The target is a ferrous iron transporter FeoA-like domain-containing protein from Bacillota.

Target sequence: MSIDGGCLSLISLSDVSTGAYCHIAAVELEGLLRRRILDLGMIPGTLVKCVRRSAAGDPIAFAVRGSTIALRNEDARCIKVYPTN

Starting nanobody, numbered sequentially like the target: AVQLQASGGGFVQPGGSLRLSCAASGFTVSSYNMGWFRQAPGKEREFVSAIFGADGYPYYADSVKGRFTISRDNSKNTVYLQMNSLRAEDTATYYCARGRPGIISVINDASEYDVWGQGTQVTVSS

This is the structural model for those sequences.
Amino acid sequence: MSIDGGCLSLISLSDVSTGAYCHIAAVELEGLLRRRILDLGMIPGTLVKCVRRSAAGDPIAFAVRGSTIALRNEDARCIKVYPTN
Amino acid sequence: AVQLQASGGGFVQPGGSLRLSCAASGFTVSSYNMGWFRQAPGKEREFVSAIFGADGYPYYADSVKGRFTISRDNSKNTVYLQMNSLRAEDTATYYCARGRPGIISVINDASEYDVWGQGTQVTVSS
């Protein structure tokens, strides 16, 4: 039986709970938006914290290397992460 | 024309309070992220606080959290910064700014703000 949160737990950044940490696994965005995300330091291995989610579900705010970044849900959905804990 | 007018600065003793105001014209404050930054002589401009445009959620630099409160009054098209328990290190010129529209918002980065008010001086000294 697979261990949850270990070898099978790859989720979207949009699914990370408020206050939870994750590590970037892959950025599946394309074009200028992908370049922008990578320039902000959201690259594979980077620790990210979900700071808040708005009541409307959009946007979601994340802490990344001292920056607070708000993303639309649809963009966060395209970033895959490993949840921490 | 799009303008921001910051006011409310002054001299205050440590432990005192001030309220800064940022009156906007030419745009609606609730349509944008709005921020306060500060700069002491010889130092880089530093993030203080911001209010998120879409839902009014406040963000604070760690150094001011619990002491400063950002708010807005949409009927007056004005953003406020209530500063309590002031310390000598809060001495700076305070600037309000309007966040650049875009798909991604970086709330605490001065380069992500496209309209700036003239500063108002806050001096905390015994």

Every structure here comes from a model, and every effect on binding is computed from those structures rather than measured.

## Design 1: V106S

We begin in the nanobody's CDR3 loop with V106S, replacing a valine that rests against L40 on a target helix. The mutation is predicted to weaken binding greatly. No reliable complex emerges, so we cannot inspect the serine, but a small polar side chain is probably a poor partner for leucine. The starting sequence remains our parent, the best design so far.

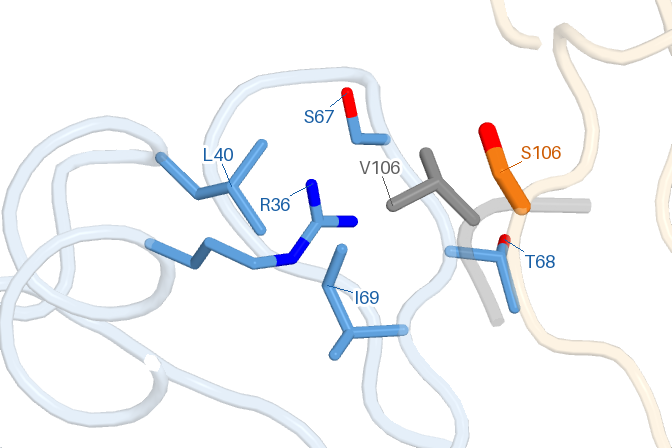
V106S near target L40 and I69, with the old side chain in gray, the new one in orange and target residues in blue. Dashes in these pictures mark polar contacts in a single prediction; the text goes by what most predictions agree on, which may be fewer bonds.

## Design 2: D55G

Over in CDR2, D55G removes an aspartate that forms a salt bridge with target R52. Computed binding drops sharply, and the nanobody's placement becomes uncertain. Glycine offers the arginine no negative charge and also makes the loop more flexible, either of which could explain the loss.

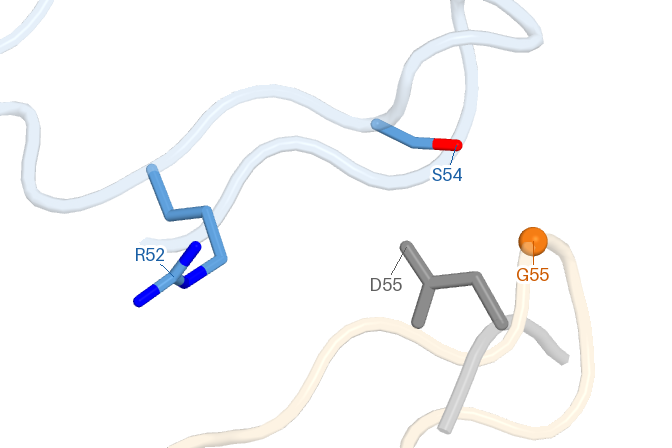
D55G beside target R52 and S54.

## Design 3: Y57P/Y59D

Now take two CDR2 tyrosines together, in Y57P/Y59D. Both lie against target R52, and Y59 also hydrogen-bonds to it and touches target A61 and T68. The pair ranks worse than the parent, with no dependable structure to examine. Stripping two aromatic rings from around the arginine is a plausible cause, though we cannot divide the blame between the mutations.

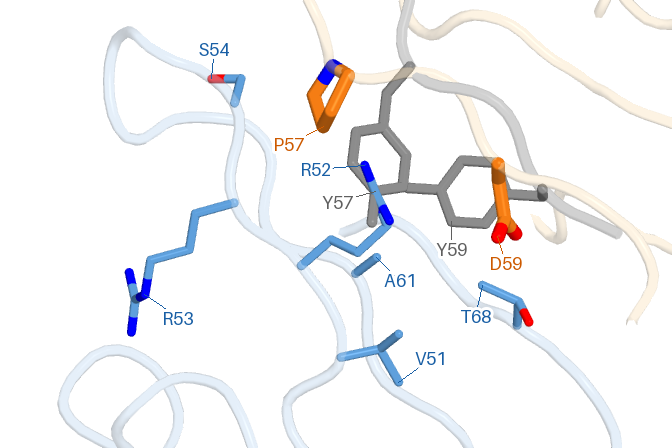
Y57P/Y59D with target R52, A61 and T68.

## Design 4: S105M

Back in CDR3, S105M lengthens a residue whose backbone hydrogen-bonds to the backbone of A70, on a target strand. This is predicted to impair binding, and the model finds no convincing arrangement for the two proteins. There may be little room for methionine where the backbones come so close.

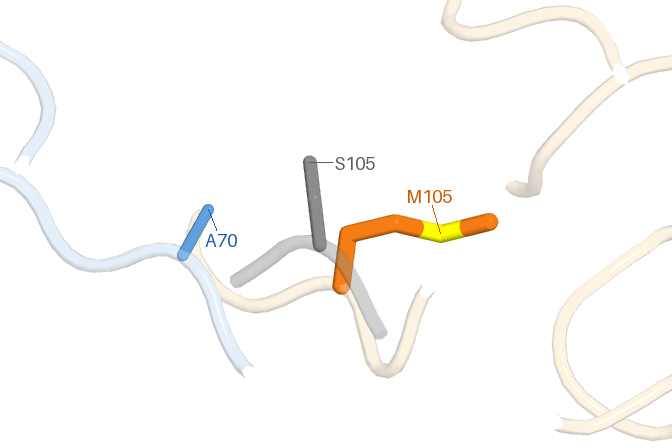
S105M next to target A70.

## Design 5: I107N

Two residues along, I107N replaces an isoleucine that sits against target T68 and shares a backbone hydrogen bond with it. The design is predicted to bind far worse, and its geometry is unresolved. Isoleucine is nonpolar and favors an extended backbone, so asparagine may sacrifice both the packing and the shape needed to pair with the target strand.

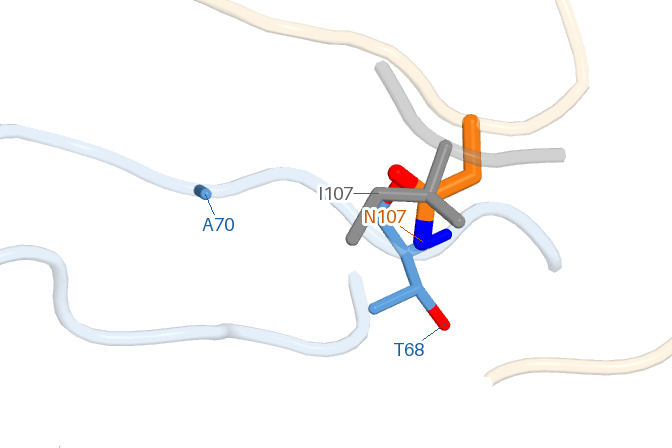
I107N alongside target T68 and A70.

## Design 6: S105A

S105A removes just the hydroxyl from the CDR3 serine that pairs with the backbone of target A70. Computed binding goes down, and we get no trustworthy view of the complex. Alanine can make the same backbone bond, so the parent's contacts do not explain this result.

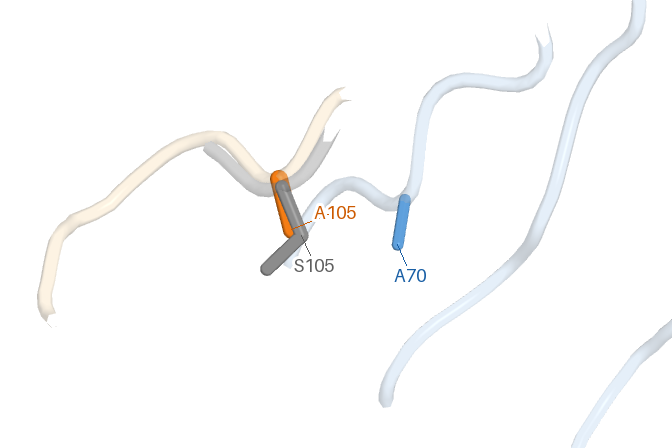
S105A opposite target A70.

## Design 7: S105N

With S105N, the same serine facing target A70 becomes a somewhat larger residue that is still polar. It ranks worse than the parent, again without a well-defined complex. Polarity alone does not seem to substitute for serine, and the extra size may be unwelcome. Our parent is still the starting nanobody.

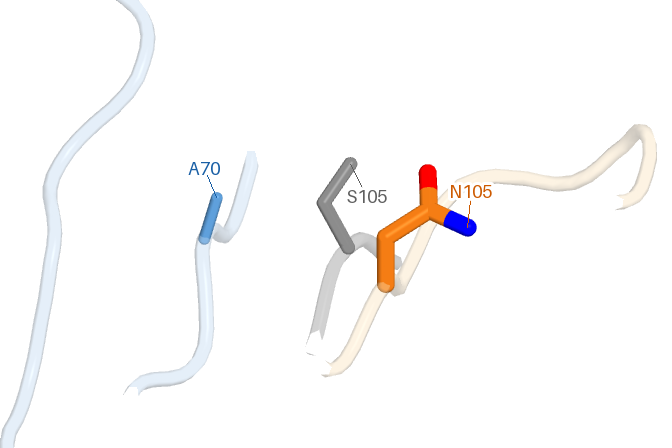
S105N shown with target A70.

## Design 8: F52E

In CDR2, F52E puts a glutamate in place of a phenylalanine that leans on target P59 and A70. The mutation is predicted to improve binding greatly, and this design becomes the parent. The nanobody's E52 now forms a salt bridge with the target's R52, which happens to share its number. A second acidic partner for that arginine, alongside nanobody D55, appears to be worth more than the ring's nonpolar contacts.

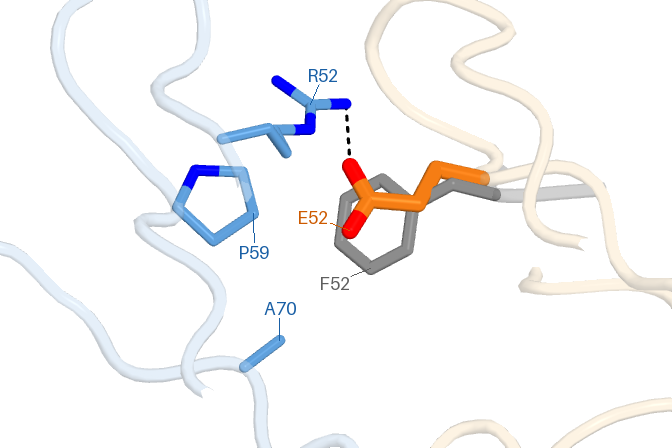
F52E among target R52, P59 and A70.

## Design 9: S105A

We return to S105A, now on the parent carrying F52E, where the serine still pairs with target A70. Computed binding is essentially unchanged, and the parent keeps its serine. Alanine preserves the backbone hydrogen bond, suggesting that the hydroxyl is dispensable in this setting. Compare design 6: the predicted cost of a mutation can depend on the rest of the binder.

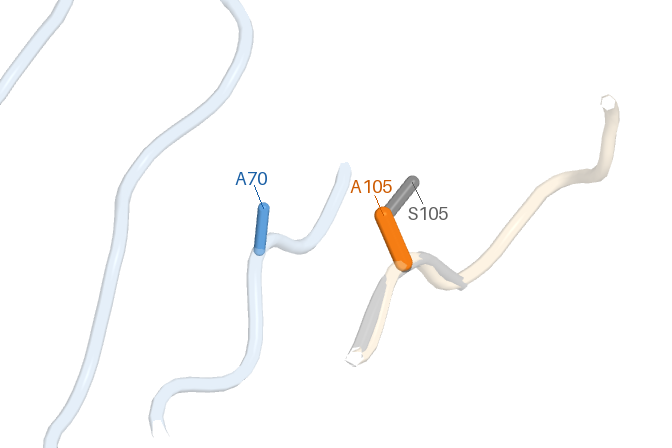
S105A in the F52E background, beside target A70.

## Design 10: S105W

S105W places the largest side chain at that same CDR3 position across from target A70. This design ranks far worse. The backbone bond survives and tryptophan adds contact with A70, but nanobody N108 no longer packs against target T68. The likely lesson is that accommodating a bulky ring disturbs the loop farther along, so a new contact need not be a net gain.

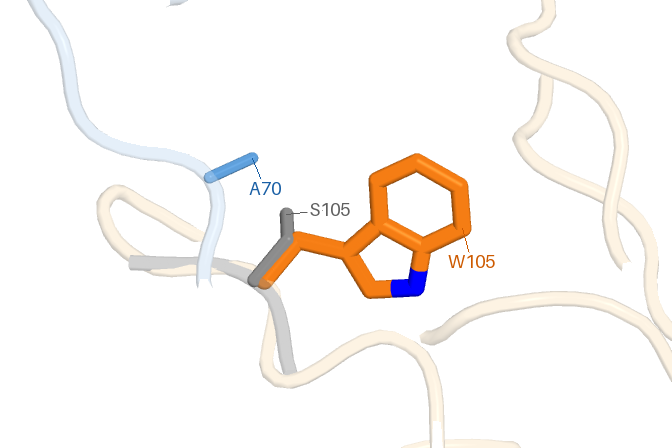
S105W and target A70.

## Design 11: N108Y

Next comes N108Y. This CDR3 asparagine hydrogen-bonds to the target backbone at G66 and T68 and nestles against S67 and T68. Tyrosine is predicted to weaken binding severely, leaving no credible bound structure. A compact amide can both donate and accept hydrogen bonds, and a long aromatic side chain probably cannot reproduce that geometry.

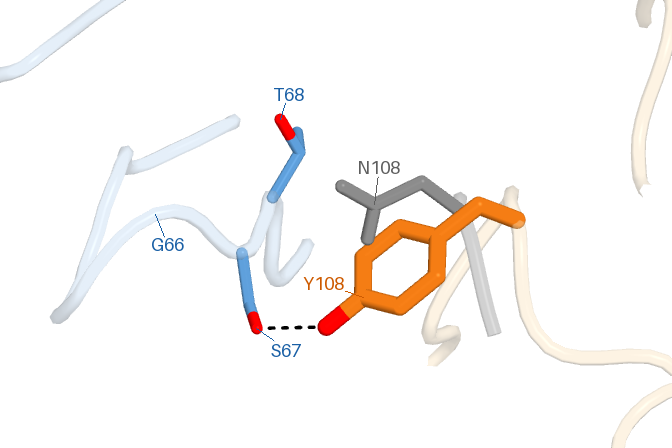
N108Y with target G66, S67 and T68.

## Design 12: Y59R

Y59R changes the CDR2 tyrosine that hydrogen-bonds to target R52 and covers target A61 and T68. Computed binding falls steeply. The model cannot place this variant with confidence, but the chemistry suggests two problems: the flat ring is gone, and a positive charge arrives close to the target's arginine.

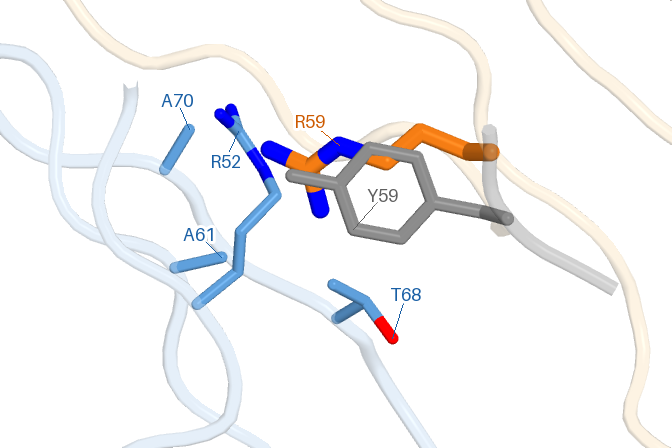
Y59R near target R52, A61 and T68.

## Design 13: D55Y

Staying in CDR2, we have D55Y. In the current parent, the aspartate pairs with target R52 and also hydrogen-bonds to target S54. The variant is predicted to bind much worse, and how it would sit is unclear. Since both tiny glycine and bulky tyrosine fare badly here, the missing carboxylate is the simplest explanation.

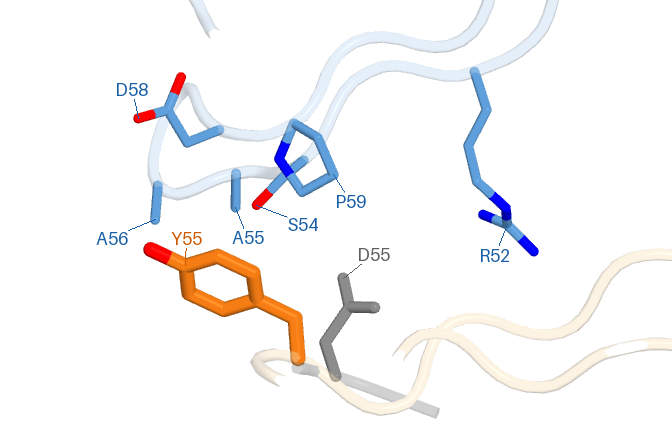
D55Y beside target R52, S54 and D58.

## Design 14: E52W/I104V

E52W/I104V alters both loops. Nanobody E52 makes its salt bridge to target R52, while I104, in CDR3, fits among target L33, R36, I37 and L71. Together the mutations are predicted to impair binding heavily.

Tryptophan touches target P59, A61 and A70 but gives up the salt bridge. The shorter valine retains R36 and L71 while losing L33 and I37, and nanobody N108 loses its packing against target T68. Either mutation could account for much of the decline.

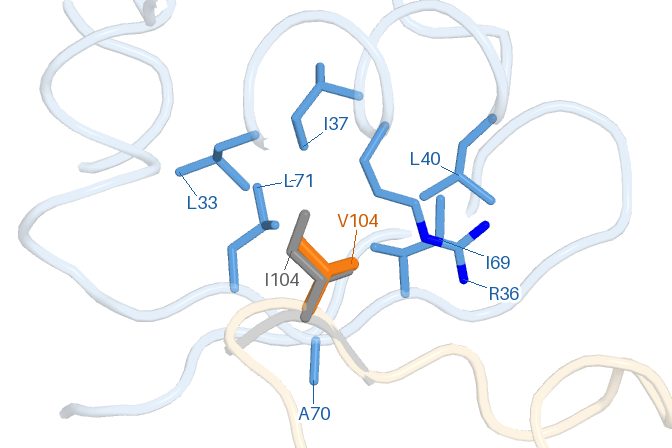
I104V among target L33, R36, I37 and L71.

## Design 15: E112D

E112D shortens the CDR3 glutamate that forms a salt bridge with R36 on the target helix. The design ranks about level with the parent and is not carried forward. Aspartate makes the same bridge, perhaps because the long, flexible arginine can adjust to a shorter partner.

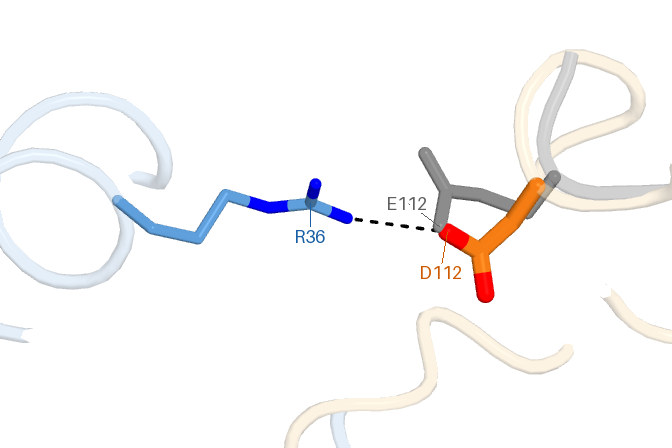
E112D facing target R36.

## Design 16: I103A

I103A trims a CDR3 isoleucine that lies against target R72. Computed binding goes up, so the parent now carries F52E/I103A. Alanine still touches R72, and the contacts offer no clear reason for the gain. One possibility is that a large nonpolar group is poorly suited to the charged surface around target R72, E74 and D75.

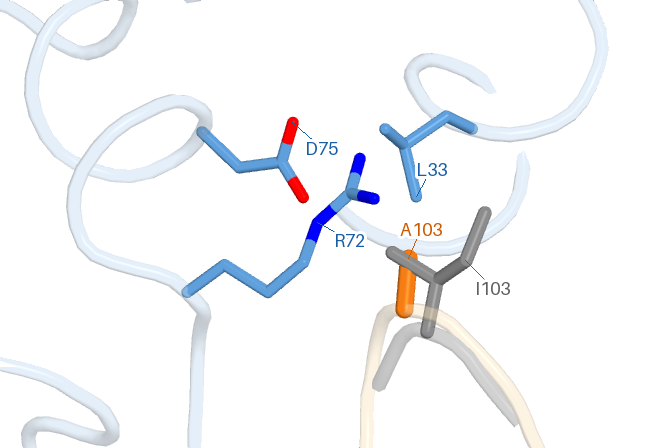
I103A with target L33, R72 and D75.

## Design 17: Y57N/I104L

Y57N/I104L replaces the CDR2 tyrosine resting on target R52 and the CDR3 isoleucine lodged among target L33, R36, I37 and L71. The combination ranks far below the parent.

Asparagine still touches R52. Leucine contacts L33, I37, L40 and L71, and makes a backbone hydrogen bond with R36. Elsewhere, however, nanobody D55 loses its salt bridge to target R52, and nanobody A103 loses contact with target R72. The interface seems to shift, though we cannot say which mutation drives that.

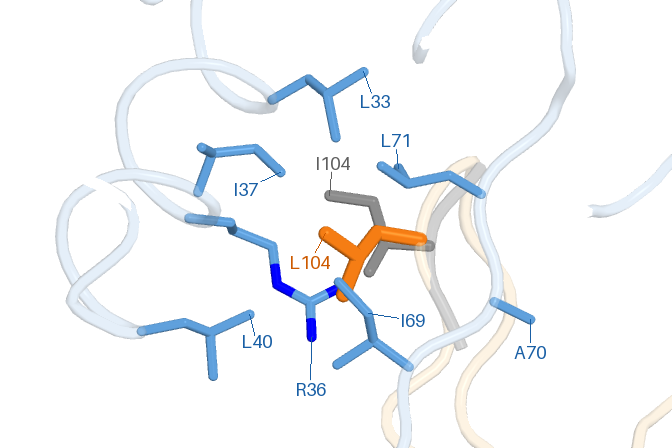
I104L surrounded by target L33, R36, I37, L40 and L71.

## Design 18: A54S/A103R

A54S/A103R changes two nanobody alanines. A54, in CDR2, has no consistent contact with the target, and A103, in CDR3, touches target R72. The pair is predicted to strengthen binding, and both mutations are kept.

The new serine only grazes target D58 and P59. The arginine lies against target L33, R72 and D75 and forms salt bridges with E74 and D75. Those attractions plausibly outweigh repulsion from nearby R72, but neither mutation appears alone, so the credit remains unassigned.

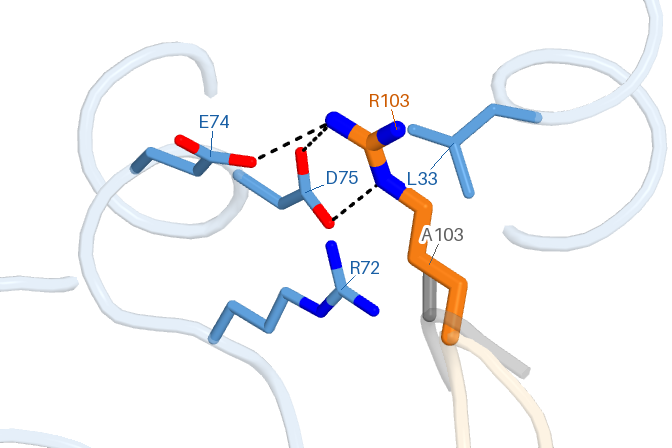
A103R near target L33, R72, E74 and D75.

## What this target wants

Design 18 is the best overall. It differs from the start by F52E/A54S/I103R, is predicted to bind far better, and has a confidently modelled interface.

Its sequence is: AVQLQASGGGFVQPGGSLRLSCAASGFTVSSYNMGWFRQAPGKEREFVSAIEGSDGYPYYADSVKGRFTISRDNSKNTVYLQMNSLRAEDTATYYCARGRPGRISVINDASEYDVWGQGTQVTVSS

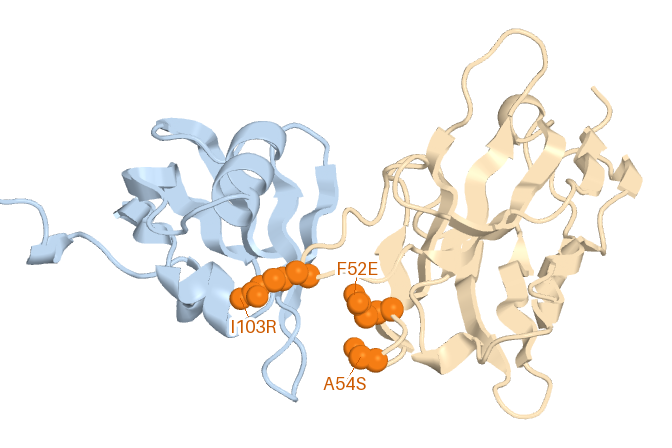
The whole final complex, with the target in pale blue, the nanobody in pale orange and the side chains of F52E/A54S/I103R as orange spheres.

In CDR2, the predictions favor surrounding target R52 with acids and aromatic rings: nanobody E52 and D55 for salt bridges, and Y57 and Y59 for packing and a hydrogen bond. They argue against removing those acids or putting a positive charge at position 59. The case for Y57 is less direct, since it changes only alongside other mutations.

In CDR3, they favor nonpolar I104 and V106 against the target helix, backbone pairing through positions 105 and 107, and the amide of N108 against the target backbone. Position 105 does best when small, with serine the safest choice. Bulk at 105 or 108 and small polar replacements at 106 or 107 are the changes to avoid.

On either side of that stretch, the predictions favor matching the target's charges. Glutamate or aspartate serves at nanobody position 112, opposite target R36. At nanobody position 103, alanine ranks above isoleucine, and the top design, which also carries A54S, reaches target E74 and D75 with an arginine.